Scientist: The target is an FHA domain-containing protein from Phycisphaerae, and the sequence may be one domain of it. FHA domains are best known for recognising phosphothreonine peptides.
Target sequence: MATLLIVEGPASGRSFALGYHPKVLVGRDEYCSFQVTDDQVSRRHLQIRHAESELRHYARDAGSANGVYLNDERLADAEERVLKEGDMIRIGQTVIMYHLGDSAAAESALKGLRAKGERRRGTIAMDEREG
The binder is an antibody Fv, numbered sequentially along each chain, with H: for heavy and L: for light.
Starting VH and VL: VH: EVKLEESGGGLVQPGGSMKLSCATSGFTKKLKAIDWVRQSPEKGLEWVAEIEVDTDNSATYYAESVKGRFTISRDDSKRRVYLQMNTLRAEDTGIYYCTGQGKPPSVFAYWGQGTLVTVSA VL: DVVMTQTPLSLPVSLGNQASISCRSSQSDVFGNVNNVLHWYLQKPGQSPKLLIYKVSNRASGVPDRFSGSGSGTDFTLKISRVEAEDLGVYFCSQLDLTTITFGSGTKLEIK
What does the site look like?

Colleague: It is a polar, highly charged surface. Target R28, R43 and R44 form a basic area, with D29 and E30 nearby as acids. Y31 offers an aromatic face, K23, L25 and Q47 form a mixed patch, and S64, A65 and N66 lie on a loop. In the starting binder, H:E50, H:E52 and H:D54 pair with the arginines, L:K55 pairs with E30, and the light chain's CDR-L3 covers Y31 and the K23 patch. All of this is computed: the complexes are predicted structures, and binding effects are judged from how well the modelled interfaces rate, not from measurement.

Scientist: The first candidate joins H:A59L in CDR-H2 with L:V37A in CDR-L1. Pick the right word for its binding: stronger or weaker?

Colleague: Weaker, by a large predicted margin. H:A59 rests on target S64 and L:V37 on target Y31. The model finds no dependable placement for the variant, so its new contacts can't be read. Leucine may be too bulky beside S64, but the pair doesn't separate the two effects.

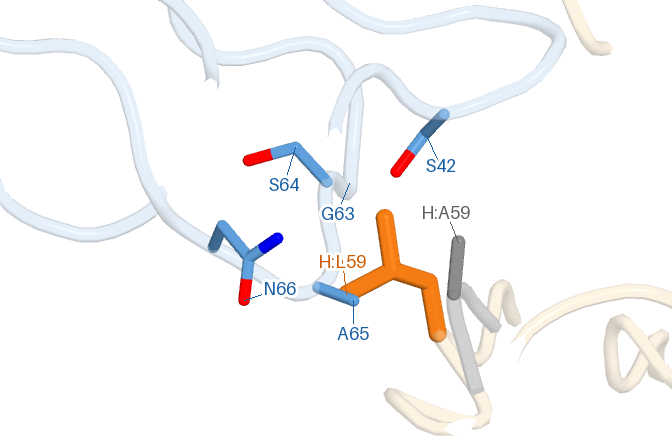
Close-up of H:A59L, laid onto the earlier design's pose, with the old side chain gray, the new one orange, and target S42, G63, S64, A65 and N66 blue. In every panel, a dashed line is a polar contact in that particular model; the description keeps to bonds found in a majority of the models.

Scientist: Against the unchanged starting design, tell me if H:E50K plus L:F31I compromises binding.

Colleague: Yes, binding is predicted to be badly compromised. H:E50, in CDR-H2, forms salt bridges with target R43 and R44; L:F31, in CDR-L1, lies against target K23. The variant's pose is unreliable. Lysine puts a positive charge where a negative one faced two arginines, so repulsion is a likely contributor, though the L:F31I share is unknown.

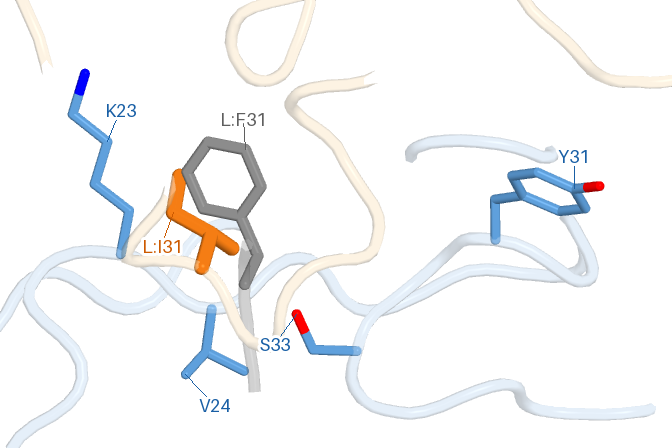
Close-up of L:F31I with target K23, V24, Y31 and S33.

Scientist: Next is H:D54I with L:N33L, L:D97N and L:L98H. Is this an upgrade over the incumbent for binding?

Colleague: No, it's a steep downgrade by prediction, and the starting design remains the incumbent. H:D54 pairs with target R28, and L:L98 covers target K23, L25 and Q47. L:N33 only grazes S33, and L:D97 has no lasting contact. Again the modelled placement can't be trusted. Isoleucine cannot replace aspartate's charge, and histidine is more polar than leucine; either could plausibly hurt.

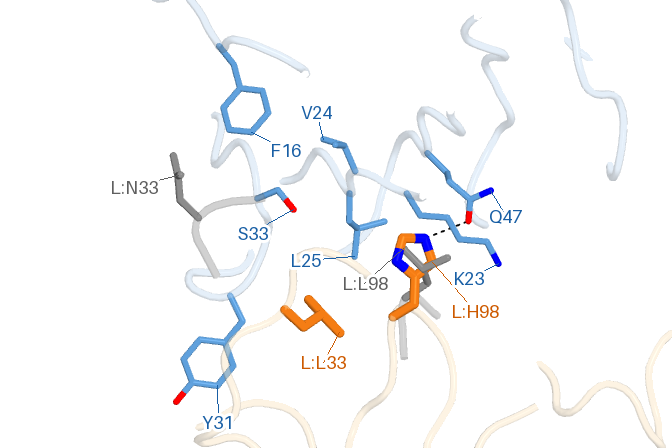
Close-up of L:L98H and L:N33L with target F16, K23, V24, L25, Y31, S33 and Q47.

Scientist: I'm thinking about four light-chain substitutions: L:D29L, L:F31S, L:N33L and L:D97Q. Worth it?

Colleague: Not for binding; the prediction is about equal, so none is carried forward. L:F31 loses its packing on target K23, and serine leaves only glancing contact there. L:N33L adds a light touch on Y31, while positions 29 and 97 stay clear of the target. New contacts elsewhere, including H:S106 against Y31, may offset the lost phenylalanine. The aromatic ring at L:31 therefore looks dispensable in this combination.

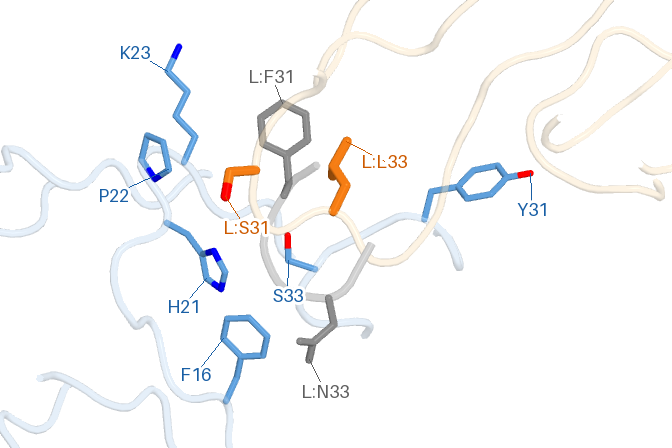
Close-up of L:F31S and L:N33L with target F16, H21, P22, K23, Y31 and S33.

Scientist: Now H:E52W, H:T55H, H:Q101E and L:V34W together. Stronger or weaker?

Colleague: Weaker, and far so in the prediction. H:E52, in CDR-H2, does several jobs: a salt bridge with target R28, packing on S42 and R43, and a hydrogen bond to R43's backbone. H:T55 and H:Q101 make only slight contact, and L:V34 makes none. The variant has no trustworthy pose. Tryptophan has no negative charge for R28, which is a likely problem, but the other three changes cloud the verdict.

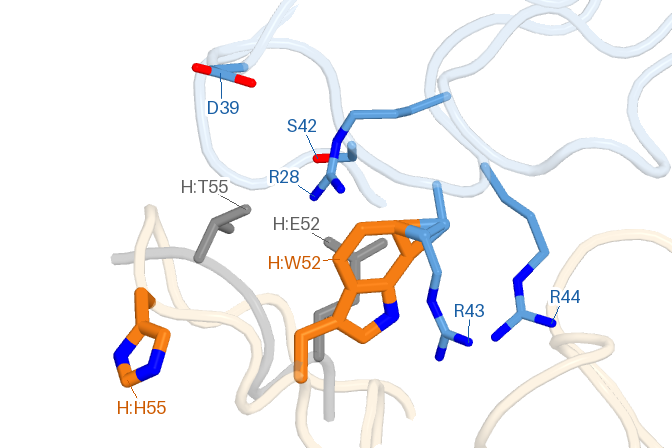
Close-up of H:E52W and H:T55H with target R28, D39, S42, R43 and R44.

Scientist: Tell me if H:D54Y with H:N57Q compromises binding.

Colleague: Yes, a plain loss is predicted, and the starting design stays in place. H:D54 holds target R28 through a salt bridge; H:N57, also in CDR-H2, packs on A65 and hydrogen-bonds to N66. The new arrangement isn't resolved with confidence. Tyrosine is neutral, so the loss of charge opposite R28 may matter, but H:N57Q could contribute too.

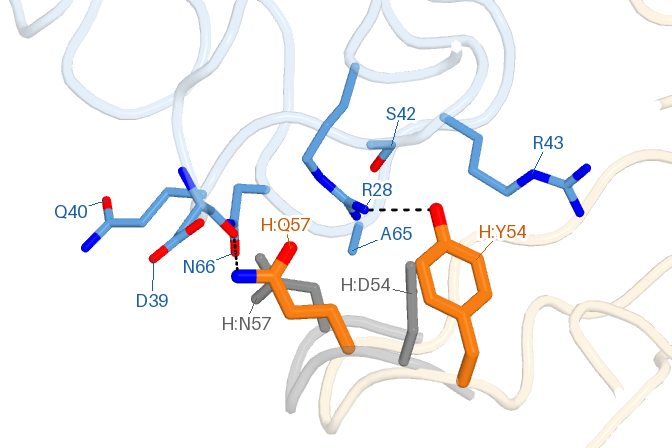
Close-up of H:N57Q and H:D54Y with target R28, D39, Q40, S42, R43, A65 and N66.

Scientist: Is H:E50D, combined with L:L96W, L:L98Y and L:T99Y, an upgrade over the incumbent?

Colleague: No, a large downgrade is predicted. H:E50D keeps the negative charge facing target R43 and R44, but on a shorter side chain. In CDR-L3, L:L96 packs on Y31 and R44, L:L98 covers the K23 patch, and L:T99 touches A62. Three bulky aromatics in one loop may crowd that surface. With no reliable pose, that remains a guess.

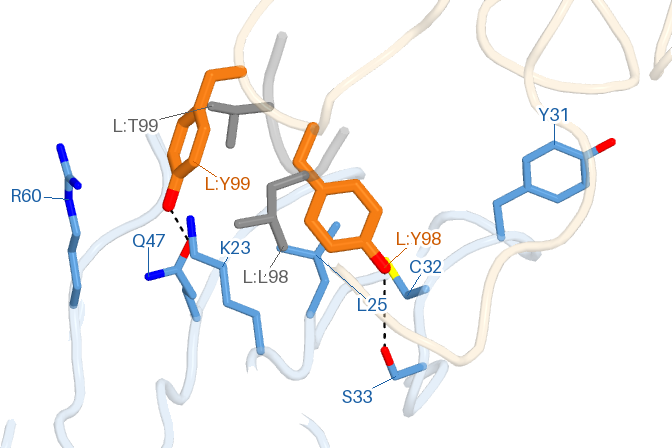
Close-up of L:L98Y and L:T99Y with target K23, L25, Y31, C32, S33, Q47 and R60.

Scientist: I'm thinking about two substitutions at those same CDR-L3 positions, L:L98M and L:T99S. Worth it?

Colleague: Probably, yes. A gain in binding is predicted, and both substitutions enter the incumbent. L:M98 still covers target K23, L25 and Q47, and its backbone now hydrogen-bonds to R44. L:S99 gives up packing on A62, but its backbone also bonds to R44. Methionine keeps the hydrophobic character and serine stays small, which probably lets the loop sit close. The two can't be credited separately.

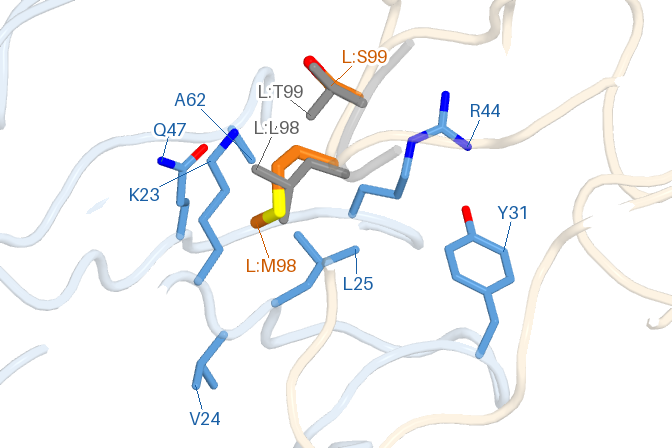
Close-up of L:L98M and L:T99S with target K23, V24, L25, Y31, R44, Q47 and A62.

Scientist: On that new incumbent, take H:E50R, H:E52F, H:D54T and L:D97F. Stronger or weaker?

Colleague: Far weaker, as predicted. The three heavy-chain residues supply the acids facing target R28, R43 and R44, and in this incumbent L:D97 also pairs with K23. All four negative charges go, and H:E50R adds a positive one. Unpaired or repelling charge is the likely trouble, although the variant's own contacts can't be read with confidence.

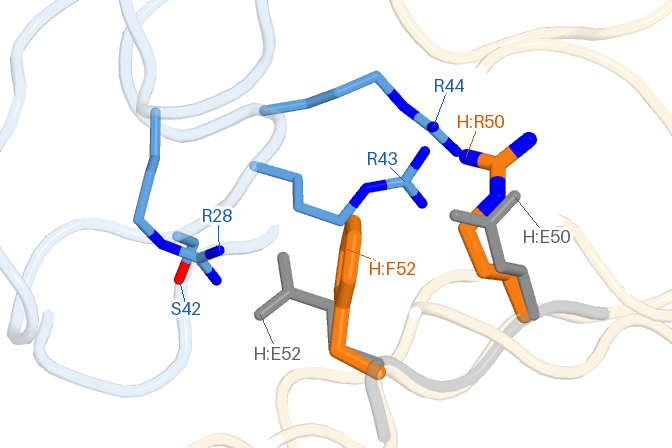
Close-up of H:E52F and H:E50R, laid onto the earlier design's pose, with target R28, S42, R43 and R44.

Scientist: Tell me if L:V30A with L:L96M compromises binding.

Colleague: No, binding is predicted to stay intact, at about the same level, and the incumbent is kept. L:V30, in CDR-L1, merely brushes target K23, and alanine does likewise. L:M96 packs on Y31 and R44 just as leucine does. Swapping one flexible hydrophobic side chain for another probably changes little here.

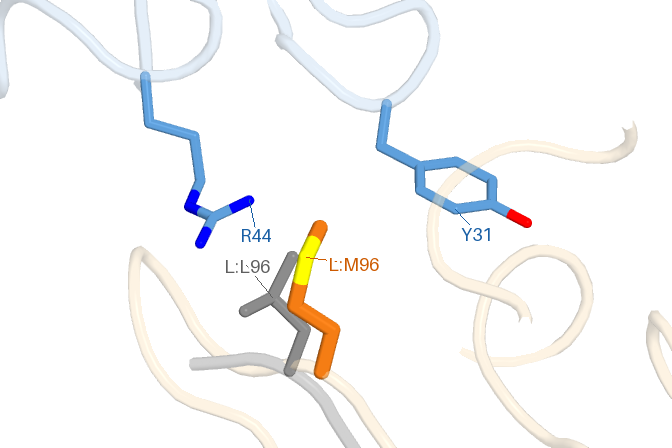
Close-up of L:L96M with target Y31 and R44.

Scientist: L:L96Y comes alone this time. Is it an upgrade over the incumbent?

Colleague: No, it's a plain downgrade in the predictions. Tyrosine keeps the packing on target Y31 and R44 and even adds hydrogen bonds to D29 and R44. Yet L:M98 loses its contact with K23 and Q47, and H:S106 comes off Y31. The bulkier ring probably displaces its neighbours, costing more than the new bonds return.

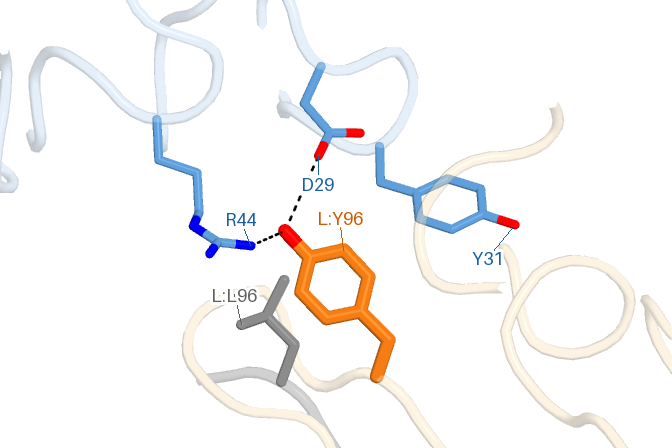
Close-up of L:L96Y with target D29, Y31 and R44.

Scientist: I'm thinking about L:V34P, in CDR-L1. Worth it?

Colleague: Not for binding; no real change is expected, so valine stays. Neither residue has a lasting contact with the target. That fits a position away from the interface.

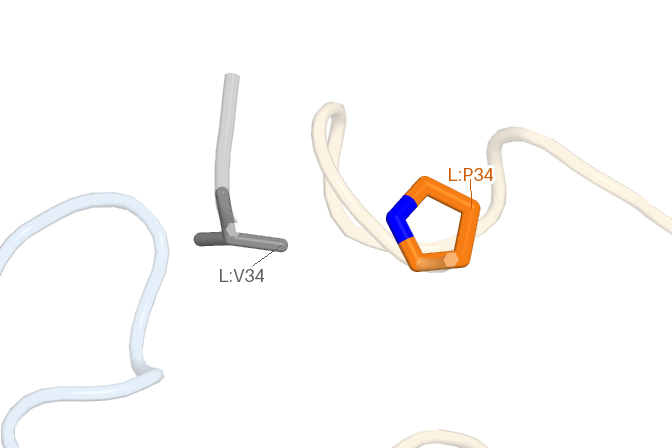
Close-up of L:V34P, with the old binder laid onto the new pose and no target residue close enough to be drawn.

Scientist: Then H:T55V, alone in CDR-H2. Stronger or weaker?

Colleague: Stronger, by a plain predicted margin, so H:V55 joins the incumbent. Threonine grazes target R28 and D39, and valine does the same. The contacts don't explain the gain.

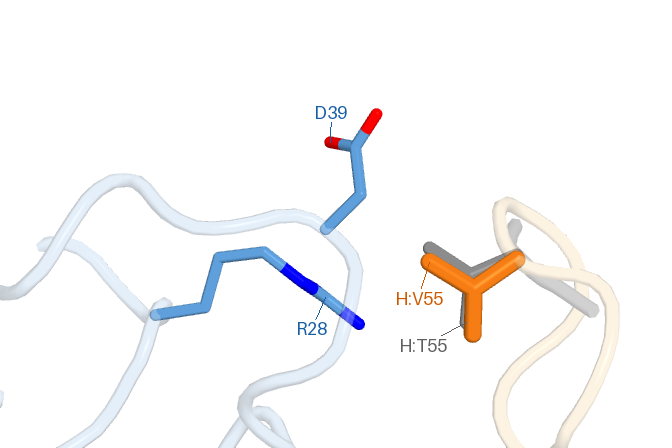
Close-up of H:T55V with target R28 and D39.

Scientist: Four more: H:K32S, H:N57V, H:P104K and L:V37A. Do they compromise binding?

Colleague: They don't; they strengthen it greatly, by prediction, and all four are carried forward. In CDR-H1, H:K32 was a positive charge near target R43; H:S32 hydrogen-bonds to it instead. H:V57 drops the bond to N66 but still packs on A65. H:K104, in CDR-H3, lightly touches E30, and L:A37 still packs on Y31. L:K55 regains its salt bridge with E30. Removing a like charge beside R43 probably helps, but the gain belongs to the set.

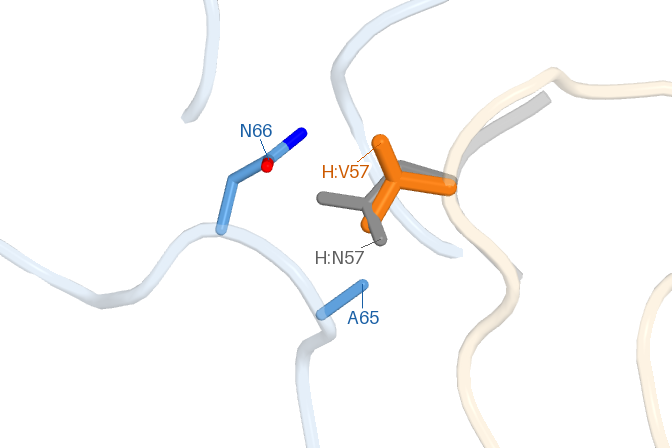
Close-up of H:N57V with target A65 and N66.

Scientist: Is H:S32F with H:S106D, L:V30I and L:N36Y an upgrade over this incumbent?

Colleague: No, it's a severe predicted downgrade. H:F32 packs on target R43 but loses the hydrogen bond. In CDR-H3, H:S106 bonds to D29, E30 and Y31; H:D106 loses those bonds and sits near D29 with the same charge, despite a new salt bridge with R43. That repulsion is a reasonable suspect. The two light-chain changes alter little contact, but no substitution is isolated.

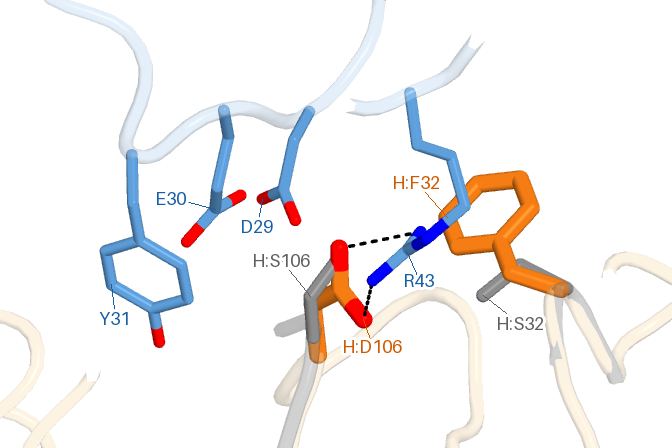
Close-up of H:S106D and H:S32F with target D29, E30, Y31 and R43.

Scientist: I'm thinking about L:H39N with L:K55S. Worth it?

Colleague: Probably not; binding is predicted to fall a long way. L:H39, in CDR-L1, packs on target Y31, and asparagine loses that contact. L:K55, in CDR-L2, pairs with E30 and packs on Y31; serine keeps only a hydrogen bond to Y31. H:K104 picks up a salt bridge with E30, but apparently that isn't enough. Losing both the charge and the Y31 coverage likely hurts, in unknown shares.

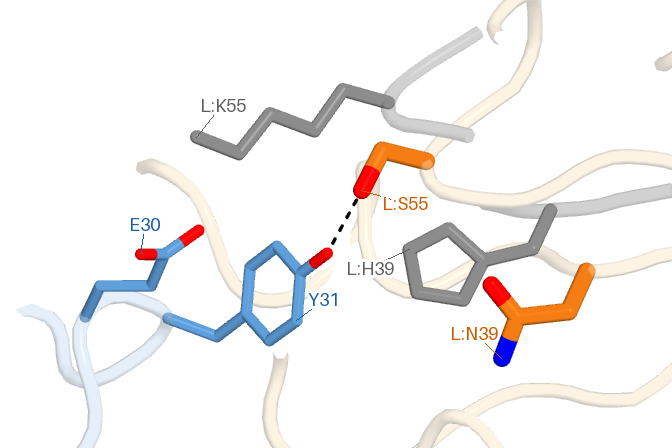
Close-up of L:K55S and L:H39N with target E30 and Y31.

Scientist: And H:A33P, alone in CDR-H1: stronger or weaker?

Colleague: Much weaker, the model predicts. Proline still packs on target R43, so the direct contact survives. What disappears is around it: the hydrogen bonds from H:S32 and H:Q101 to R43, and H:E52's packing on S42. Proline's rigid backbone probably disturbs the neighbouring residues.

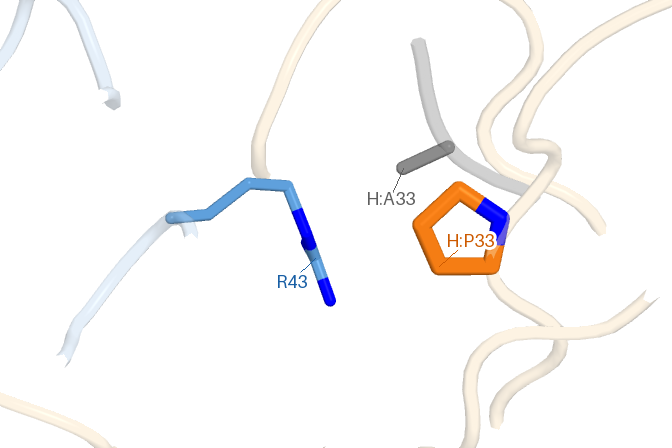
Close-up of H:A33P with target R43.

Scientist: So which candidate stands at the end?

Colleague: The one carrying H:K32S, H:T55V, H:N57V, H:P104K, L:V37A, L:L98M and L:T99S. It is predicted to bind far better than the start, with a confident modelled interface.
Final VH and VL: VH: EVKLEESGGGLVQPGGSMKLSCATSGFTKKLSAIDWVRQSPEKGLEWVAEIEVDVDVSATYYAESVKGRFTISRDDSKRRVYLQMNTLRAEDTGIYYCTGQGKKPSVFAYWGQGTLVTVSA VL: DVVMTQTPLSLPVSLGNQASISCRSSQSDVFGNVNNALHWYLQKPGQSPKLLIYKVSNRASGVPDRFSGSGSGTDFTLKISRVEAEDLGVYFCSQLDMSTITFGSGTKLEIK

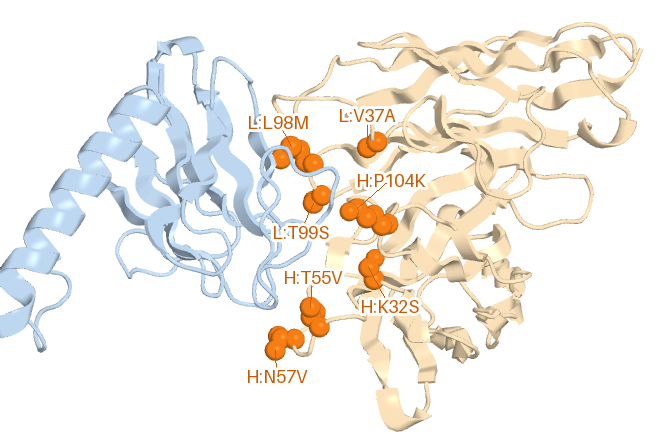
The whole final complex, with the target pale blue, the binder pale orange, and the side chains that differ from the start as orange spheres.

Scientist: What does this target want from a binder?

Colleague: The predictions favor acids facing the arginines: H:E50, H:E52 and H:D54. Every candidate replacing one of them falls, even with H:E50D, though always alongside other changes. Near R43, they favor small residues at H:32 and H:33; proline at H:33 is the clear case to avoid, as it was tested alone.

Around E30 and Y31, keep L:K55 and L:H39, whose joint replacement is costly, and serine at H:106. At L:96, leucine and methionine look interchangeable, while tyrosine alone does worse. Methionine at L:98 and serine at L:99 are favored as a pair; larger aromatics there appear only in a failing combination. On the A65 loop, H:57 can be valine, so the bond to N66 seems expendable, and H:59 is best left small, with less certainty.

Avoid positive charge facing R43 and R44, negative charge beside D29, and bulk that pushes neighbours off their contacts. An added hydrogen bond doesn't make up for that at L:96.